Side-chain preferences of a nanobody against a TfoX family protein

The surface that the nanobody covers on this TfoX family protein from Hyphomicrobiales is built mainly from β-strands, bordered by loops and the end of a helix. All structures described here are computational predictions, and each outcome is a computed assessment of the interface, not a measurement.

The target sequence is: MFGGAGVYCDGLMFGLVAGEVLYFRVDAGNGAAFAAEGLEPFTYQARGRDVVLPYRRVPERLFDDPDEMTAWAREALAAARRAAARRRPRHGRSRP

The starting nanobody sequence is: QVQLQESGGGLVQAGGSLRLSCAASRSFSNVLELNWYRQPPGMQRELVATIIVDEDPSYADSVKGRFTISRDRARNTVYLQMNSLKPEDTGVYYCNAVGFRSGSTPVEEYWGQGTQVTVSS

A model of the two together, with the target as the first chain:
């Protein structure tokens, strides 16, 4: 088992925890809220290159406000669902 | 500690197929990247295929359309399906994972020991 943690709902990763920082999945649907607060993306280095993932740190106030935390988490989950839908074209996911 | 073990290499005729497997000793649930590399004889190791979490797989140009990387989360295994093999695909193939690390640093990296693939004319 690797250390650190992905945050999942129904097998879909919508957040991650690294270095004691919580990050949520971001796309055009929820990114404006993160940009308005200057929240930085999660990055890591592999093989001498920087990798930037579509996850941004959450505002620290969310840890003191469960209702707001839930709202932001739902938006992150929606972003994750949009990304998953784009990753697998519909013809490849059709039922017989 | 995660240990990676490749298998499925061997000798195959050009045009043939092989499926490489990379089994992890522990769950892959927190993996950020899964990669296959290869080292051709007398050459440097090169990236062949990549899955980054929540992204489509990507491939080196030399293998696009012939190789497919996939994962089976239930079996903690990564695969490389290699079709239409050519002699230039010969080399040692390595599995590589980048994942979360508990505690103070965000990621760590693991390598398998490698499996030999030899494609004859």
């Amino acid at each position: 088992m690797f250390g650190g943690a992905g945050v999942y709902c129904d097998g879909l990763m919508f957040g991650l925890v690294a270095g004691e920082v919580l990050y949520f999945r971001v796309d055009a649907g929820n990114g404006a809220a993160f940009a308005a607060e200057g929240l930085e993306p999660f990055t890591y280095q592999a093989r001498g290159r920087d990798v930037v993932l579509p996850y941004r740190r959450v505002p620290e106030r969310l840890f003191d406000d469960p209702d707001e935390m839930t709202a932001w988490a739902r938006e992150a989950l929606a972003a994750a669902r949009r990304a998953a839908a784009r990753r697998r074209p519909r013809h490849g996911r059709s039922r017989p | 500690q995660v240990q990676l073990q490749e298998s499925g290499g061997g000798l195959v005729q050009a045009g043939g197929s092989l499926r490489l497997s990379c089994a992890a000793s522990r769950s892959f649930s927190n993996v950020l990247e899964l990669n296959w590399y290869r080292q051709p004889p007398g050459m440097q190791r090169e990236l062949v295929a990549t899955i980054i979490v929540d992204e489509d797989p990507s491939y080196a140009d030399s293998v696009k359309g012939r190789f497919t990387i996939s994962r089976d989360r239930a079996r903690n295994t990564v695969y490389l399906q290699m079709n239409s093999l050519k002699p230039e695909d010969t080399g040692v193939y390595y599995c590589n994972a980048v994942g979360f690390r508990s505690g103070s640093t965000p990621v760590e990296e693991y390598w398998g020991q490698g499996t030999q693939v030899t494609v004859s004319s």

Numbering is sequential along each chain, without an antibody scheme. Each mutant is compared with the parent, meaning the best design so far, and every change is made in the binder.

The first mutant combines G99L and V107R in CDR3, where Gly99 grazes target Phe2 and Val107 rests on target Tyr44. Against the target, it is predicted to perform worse than the parent and is discarded. No reliable pose emerges, so crowding by either larger side chain is only a possibility.

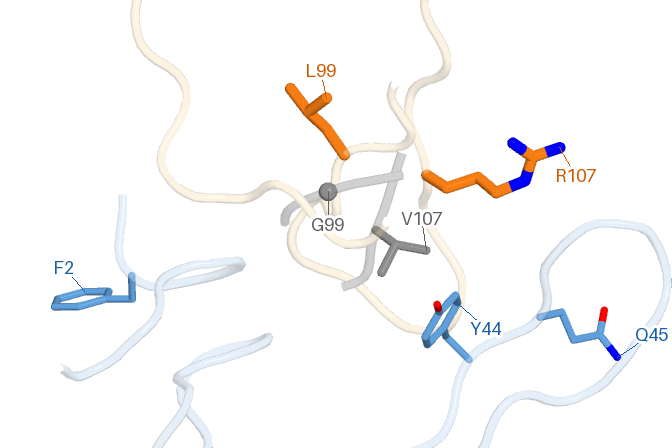
V107R and G99L are shown near target Phe2, Tyr44 and Gln45, with old side chains gray, new ones orange and target residues blue. The close-ups each come from a single predicted structure, whose polar contacts are dashed; a bond that most other predictions lack is treated as absent in the text.

E55F alters a CDR2 residue that brushes target Pro54 and Arg87, while N96Y alters a CDR3 residue with no lasting contact. With both present, the binder's predicted grip is about the same, and the parent stays. Phe55 lies against target Leu53, and Tyr96 packs on target Arg47 and hydrogen-bonds to its backbone. Added contacts evidently need not bring a gain.

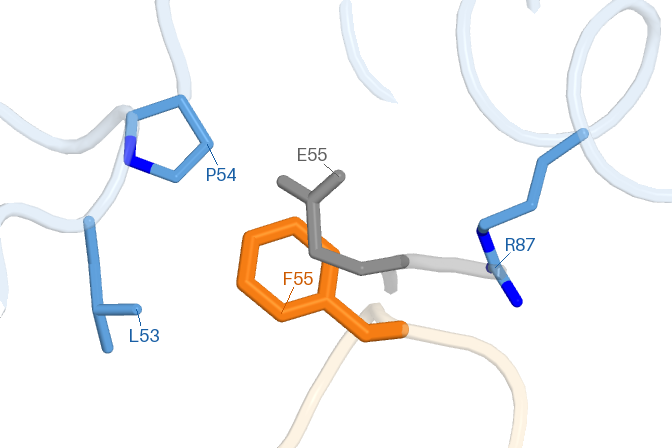
E55F is shown with target Leu53, Pro54 and Arg87.

V53E, F100W and P106R come next. Val53 in CDR2 skims target Met13 and Leu53, and Pro106 in CDR3 has no steady partner. Phe100, also in CDR3, contacts target Gly4, Leu16, Ala18 and Phe42 and forms a backbone hydrogen bond with Gly3. These changes undermine the modelled interaction and are dropped. Trp100 packs only on target Gly4 and Ala5, binder Leu32 loses target Phe42, and Glu53 and Arg106 engage little or nothing. The indole may fit the hydrophobic patch poorly, although it is not tested alone.

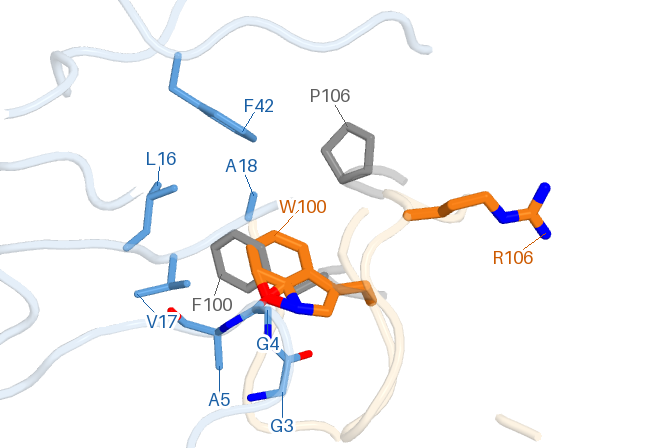
F100W and P106R are shown with target Gly4, Ala5, Leu16, Ala18 and Phe42.

E33D shortens a CDR1 residue that both packs on and hydrogen-bonds to target Tyr44, and Y110I replaces a CDR3 ring lying on target Phe2. The mutant is predicted to bind worse and is not kept. Its pose is uncertain, leaving open whether shorter reach or the missing ring is responsible.

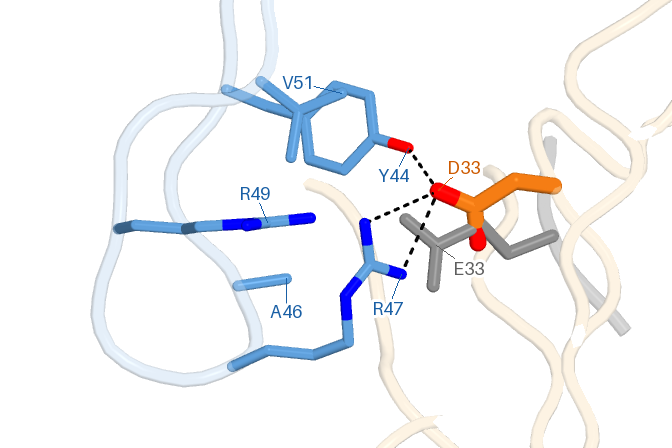
E33D is shown with target Tyr44, Ala46, Arg47, Arg49 and Val51.

N30L is combined with S104G and T105S. Asn30 in CDR1 touches target Ala5 and hydrogen-bonds to the Gly4 backbone; in CDR3, Ser104 grazes target Gly19 and Thr105 has no regular contact. This mutant is predicted to outperform the parent and replaces it. In a shifted pose, Leu30 packs on target Ala5 and Met13, binder Ser29 takes over the bond to Gly4, and Gly104 and Ser105 brush target Gly3. Leucine plausibly suits its nonpolar neighbours, but the three changes share the credit.

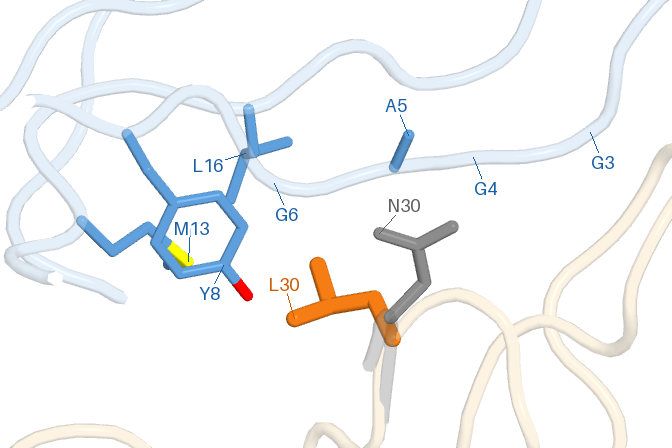
N30L is shown with target Gly4, Ala5, Tyr8, Met13 and Leu16.

In CDR3, V98I enlarges a residue seated on target Tyr44 and Ala46, and P106S alters one without a steady contact. With these changes the binder's hold is expected to tighten, and both are carried forward. Ile98 keeps the same partners, Ser106 gains none, and binder Gly104 forms a backbone hydrogen bond with target Gly4. Fuller packing or a loop freed from proline could each contribute.

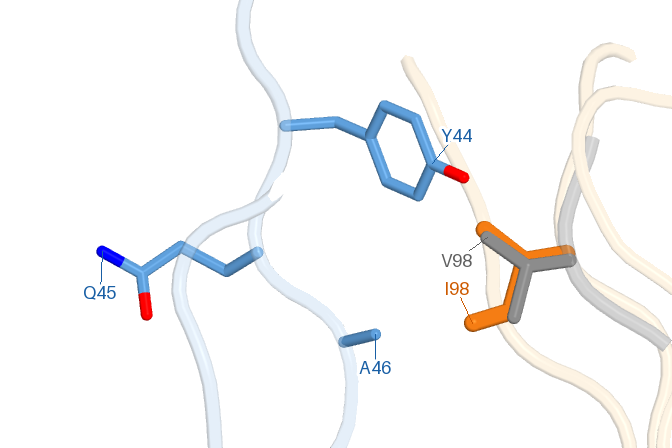
V98I is shown with target Tyr44, Gln45 and Ala46.

L32F and F100L exchange side chains between CDR1, where Leu32 lies on target Phe42 and Tyr44, and CDR3, where Phe100 covers target Gly4, Ala18 and Phe42. The modelled interaction is severely undermined, so the parent stands. The pose moves, with Phe32 and binder Val53 reaching target Leu53 while Leu100 retains only Ala18. Leucine probably covers too little of this patch, and the ring at 32 may displace the binder.

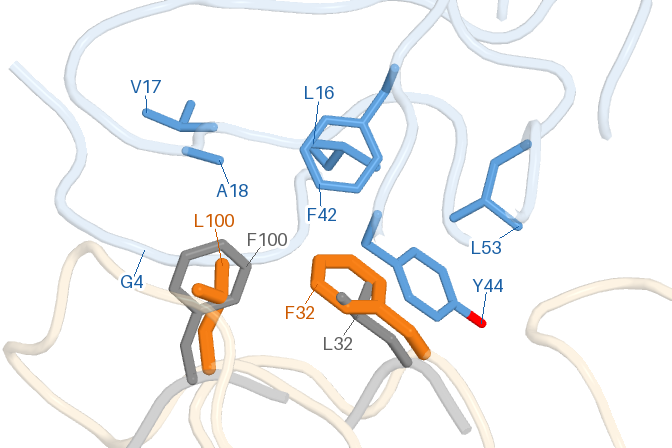
L32F and F100L are shown with target Gly4, Ala18, Phe42, Tyr44 and Leu53.

S29R, L32S and V53I replace, respectively, a hydrogen-bond partner of target Gly4, the leucine on target Phe42 and Tyr44, and a valine now touching target Met13. The mutant is predicted to bind far worse and is set aside. The pose shifts, and both Arg29 and binder Gly104 lack the bonds to Gly4. Ser32 packs on and hydrogen-bonds to Tyr44 but leaves Phe42. These losses seem to outweigh the added contact of Ile53 with target Leu53.

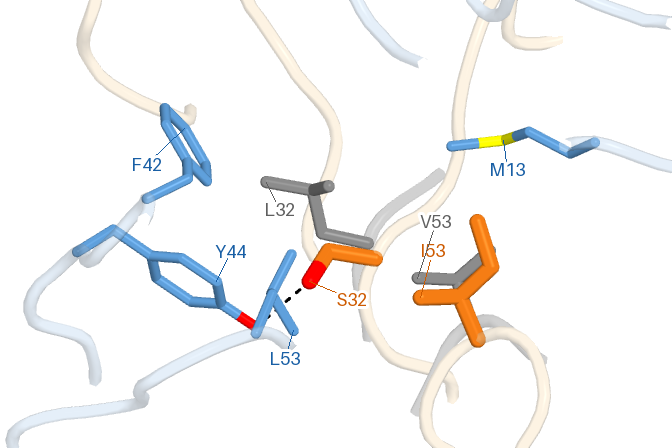
L32S and V53I are shown with target Met13, Phe42, Tyr44 and Leu53.

Another mutant carries L32Y, E33Q and D56Q. Leu32 sits on target Phe42 and Tyr44, Glu33 engages Tyr44 and now forms a salt bridge with target Arg49, and Asp56 in CDR2 lies against target Arg87. Its predicted performance falls far below the parent's, and it is rejected. Without a dependable pose, no single change can be blamed.

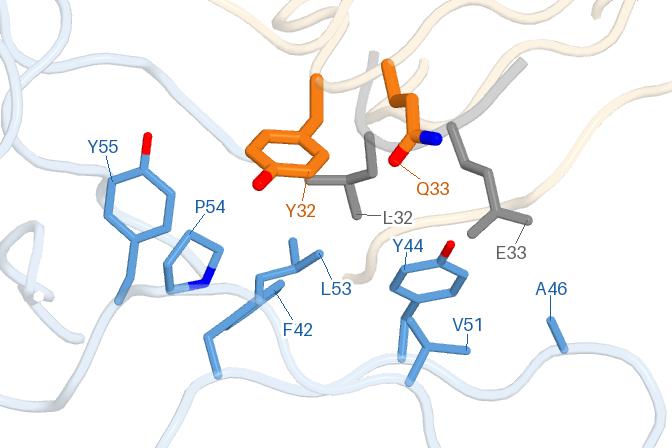
L32Y and E33Q are shown with target Phe42, Tyr44, Val51 and Leu53.

E33Q is then paired with S102R, neutralising the partner of target Tyr44 and Arg49 and altering a CDR3 serine that has no stable contact. The binder's hold is predicted to tighten, making this the new parent. Gln33 keeps the packing and hydrogen bond with Tyr44 without the salt bridge, while Arg102 finds no steady partner. The contacts do not explain the gain, but they suggest that the charge at 33 is dispensable and that the preceding loss arose from L32Y or D56Q.

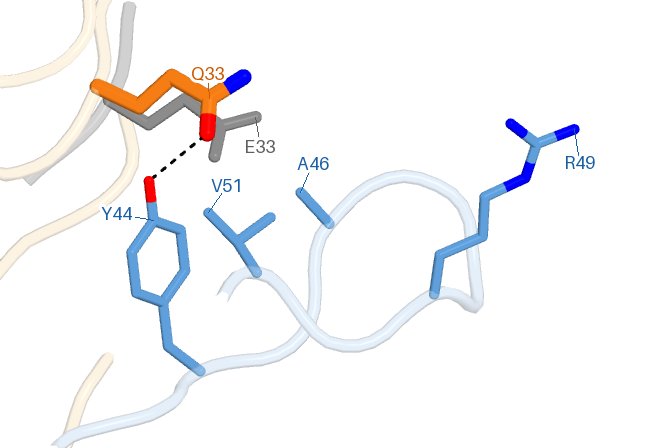
E33Q is shown with target Tyr44, Ala46, Arg49 and Val51.

P57L changes a CDR2 residue with no persistent contact, and V107A trims the valine on target Tyr44. Together they weaken the predicted interaction and are not retained. Neither new residue contacts the target steadily. As the pose shifts, binder Leu30 gains target Gly4 and binder Arg73 bonds to target Tyr8, but binder Asp56 and Gly104 lose their links to Arg87 and Gly4. Either change might cause the displacement.

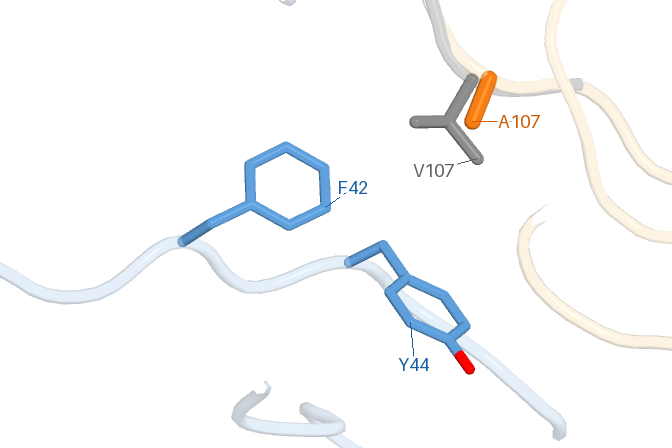
V107A is shown with target Phe42 and Tyr44.

G99A and R101A affect CDR3 residues that have no steady contact in this parent. The mutant is predicted to bind about as well, and the parent is kept. Neither alanine engages the target, which probably explains the tolerance.

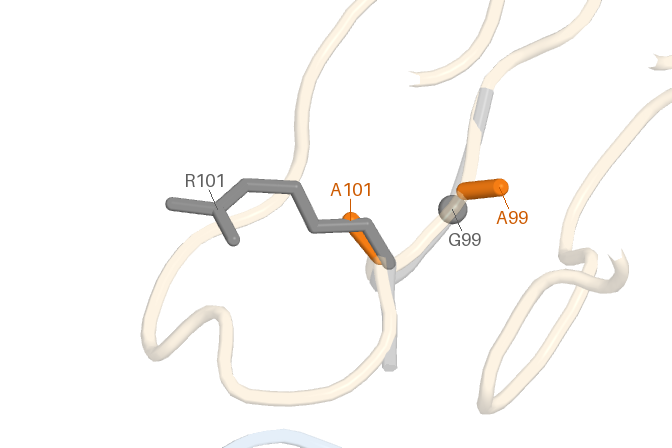
G99A and R101A are shown, with no target residue near enough to be drawn.

L32I, I98P and F100Y alter the residues covering target Phe42 and Tyr44, Tyr44 and Ala46, and Gly4, Ala18 and Phe42, respectively. This mutant is predicted to perform far worse than the parent and is discarded. Ile32 keeps its partners, but Pro98 loses Tyr44, and Tyr100 moves to target Met1 and Tyr44. The binder settles differently, forming new contacts with target Gly4, Tyr8 and Tyr23 while its Asp56, Gly104 and Val107 lose theirs. Proline may distort CDR3, and the added hydroxyl may disfavor the hydrophobic patch.

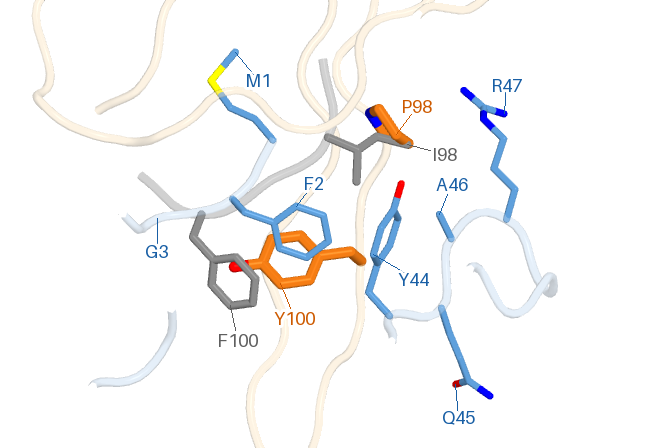
F100Y and I98P are shown with target Met1, Phe2, Tyr44 and Ala46, with the old binder laid onto the new pose.

L32M, D54G and S105G follow. Leu32 rests on target Phe42 and Tyr44, and Ser105 grazes target Gly3 and Gly19. Asp54 in CDR2 forms a salt bridge with target Arg25, a hydrogen bond with Tyr55 and, through its backbone, another with Arg87. The binder's hold is expected to loosen greatly, so none is adopted. Met32 keeps both partners and Gly105 still brushes Gly3, but Gly54 makes only a backbone bond to Arg25. Binder Gln33 also stops packing on Tyr44, and binder Gly104 loses Gly4. The missing carboxylate is a likely cause, even though binder Glu55 takes up the salt bridge.

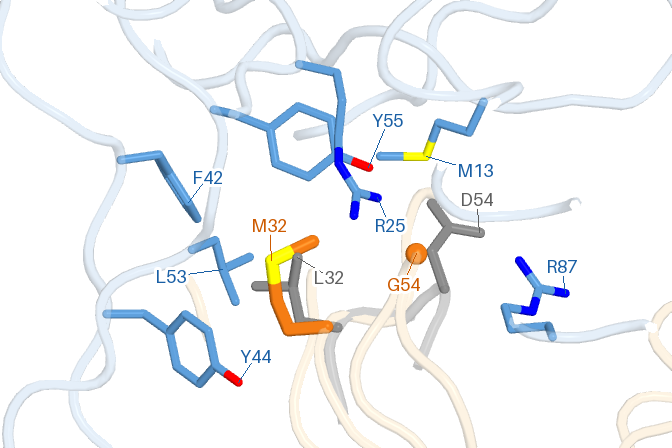
D54G and L32M are shown with target Arg25, Phe42, Tyr44, Tyr55 and Arg87.

R101A, at a position without steady contacts, returns alongside V107P, which replaces the valine on target Tyr44. The modelled interaction is essentially undisturbed, and the parent remains. Ala101 stays free, Pro107 only skims Tyr44, and binder Trp111 gains target Arg47. Close packing at 107 thus appears nonessential, or at least replaceable.

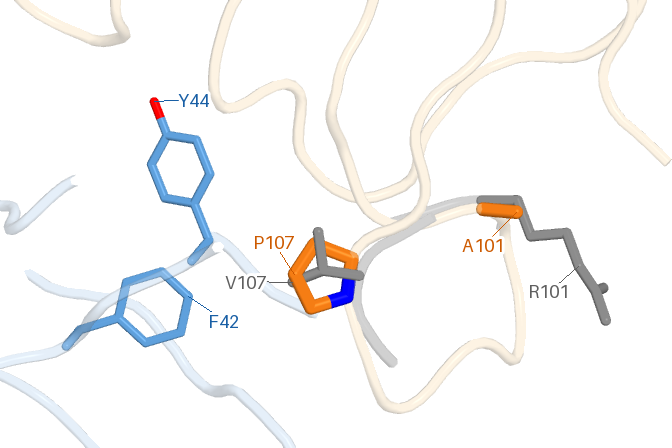
V107P and R101A are shown with target Phe42 and Tyr44.

Q33R replaces the glutamine bonded to target Tyr44, and D56N neutralises an aspartate that lies on target Arg87 and hydrogen-bonds to the Arg88 backbone. The mutant is predicted to bind much worse and is dropped. Arg33 merely brushes Tyr44 and target Val51, and Asn56 keeps only Arg87. Binder Ile98 loses target Ala46, and the Arg25 salt bridge passes from binder Asp54 to Glu55. Both changes make the binder more positive near target arginines, which is plausibly unfavorable.

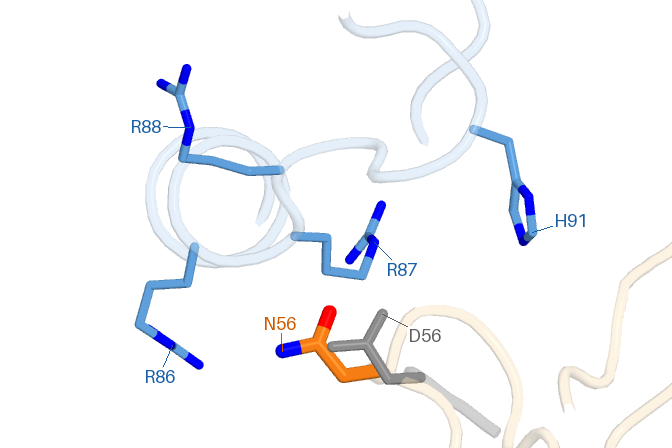
D56N is shown with target Arg86, Arg87, Arg88 and His91.

L30K places a charge where leucine contacts target Ala5 and Met13, and S105G removes a side chain from a residue grazing target Gly3 and Gly19. This mutant is predicted to perform far worse than the parent and is rejected. No trustworthy pose is found. Since an earlier mutant with S105G kept its pose, lysine on a nonpolar patch is the likelier cause.

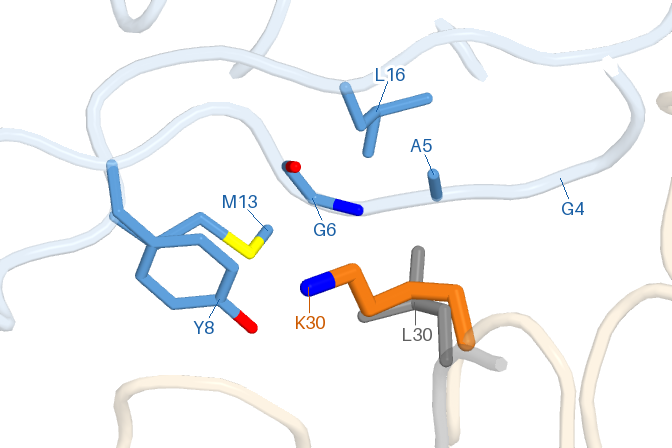
L30K is shown with target Ala5, Tyr8, Met13 and Leu16, with the mutant laid onto the parent's pose.

The best design overall carries N30L, E33Q, V98I, S102R, S104G, T105S and P106S. It has a confidently modelled interface and is predicted to bind far better than the starting nanobody.

Its sequence is: QVQLQESGGGLVQAGGSLRLSCAASRSFSLVLQLNWYRQPPGMQRELVATIIVDEDPSYADSVKGRFTISRDRARNTVYLQMNSLKPEDTGVYYCNAIGFRRGGSSVEEYWGQGTQVTVSS

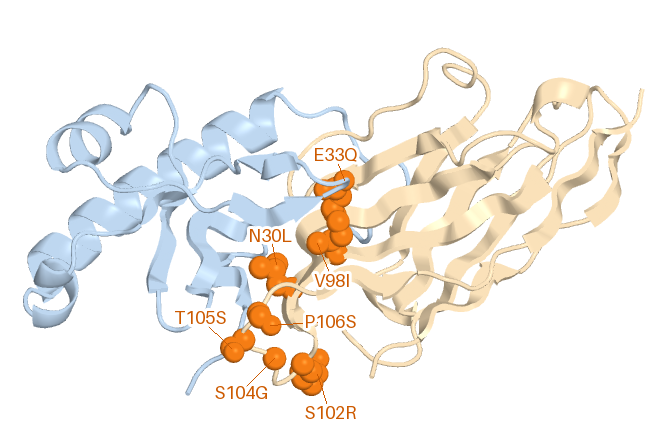
The final complex is shown with the target pale blue, the binder pale orange and the side chains that differ from the start as orange spheres.

The predictions favor a hydrophobic centre with well-placed polar contacts around it, although combined changes leave individual contributions uncertain. Binder Leu30 covers target Ala5 and Met13, Leu32 covers Phe42 and Tyr44, Ile98 covers Tyr44 and Ala46, and Phe100 covers Gly4, Ala18 and Phe42. Every mutant that replaces Leu32 or Phe100 is predicted to be worse, even with similar side chains. Position 33 appears to need the reach and hydrogen bonding of glutamine or glutamate toward target Tyr44. Aspartates at binder 54 and 56 suit target Arg25, Tyr55, Arg87 and Arg88, while binder Ser29 and Gly104 secure the backbone of target Gly4. Alanine is tolerated at binder 99 and 101. The predictions argue against positive charge at 30 or 33, proline at 98, loss of either aspartate, and new peripheral contacts bought at the expense of the central packing.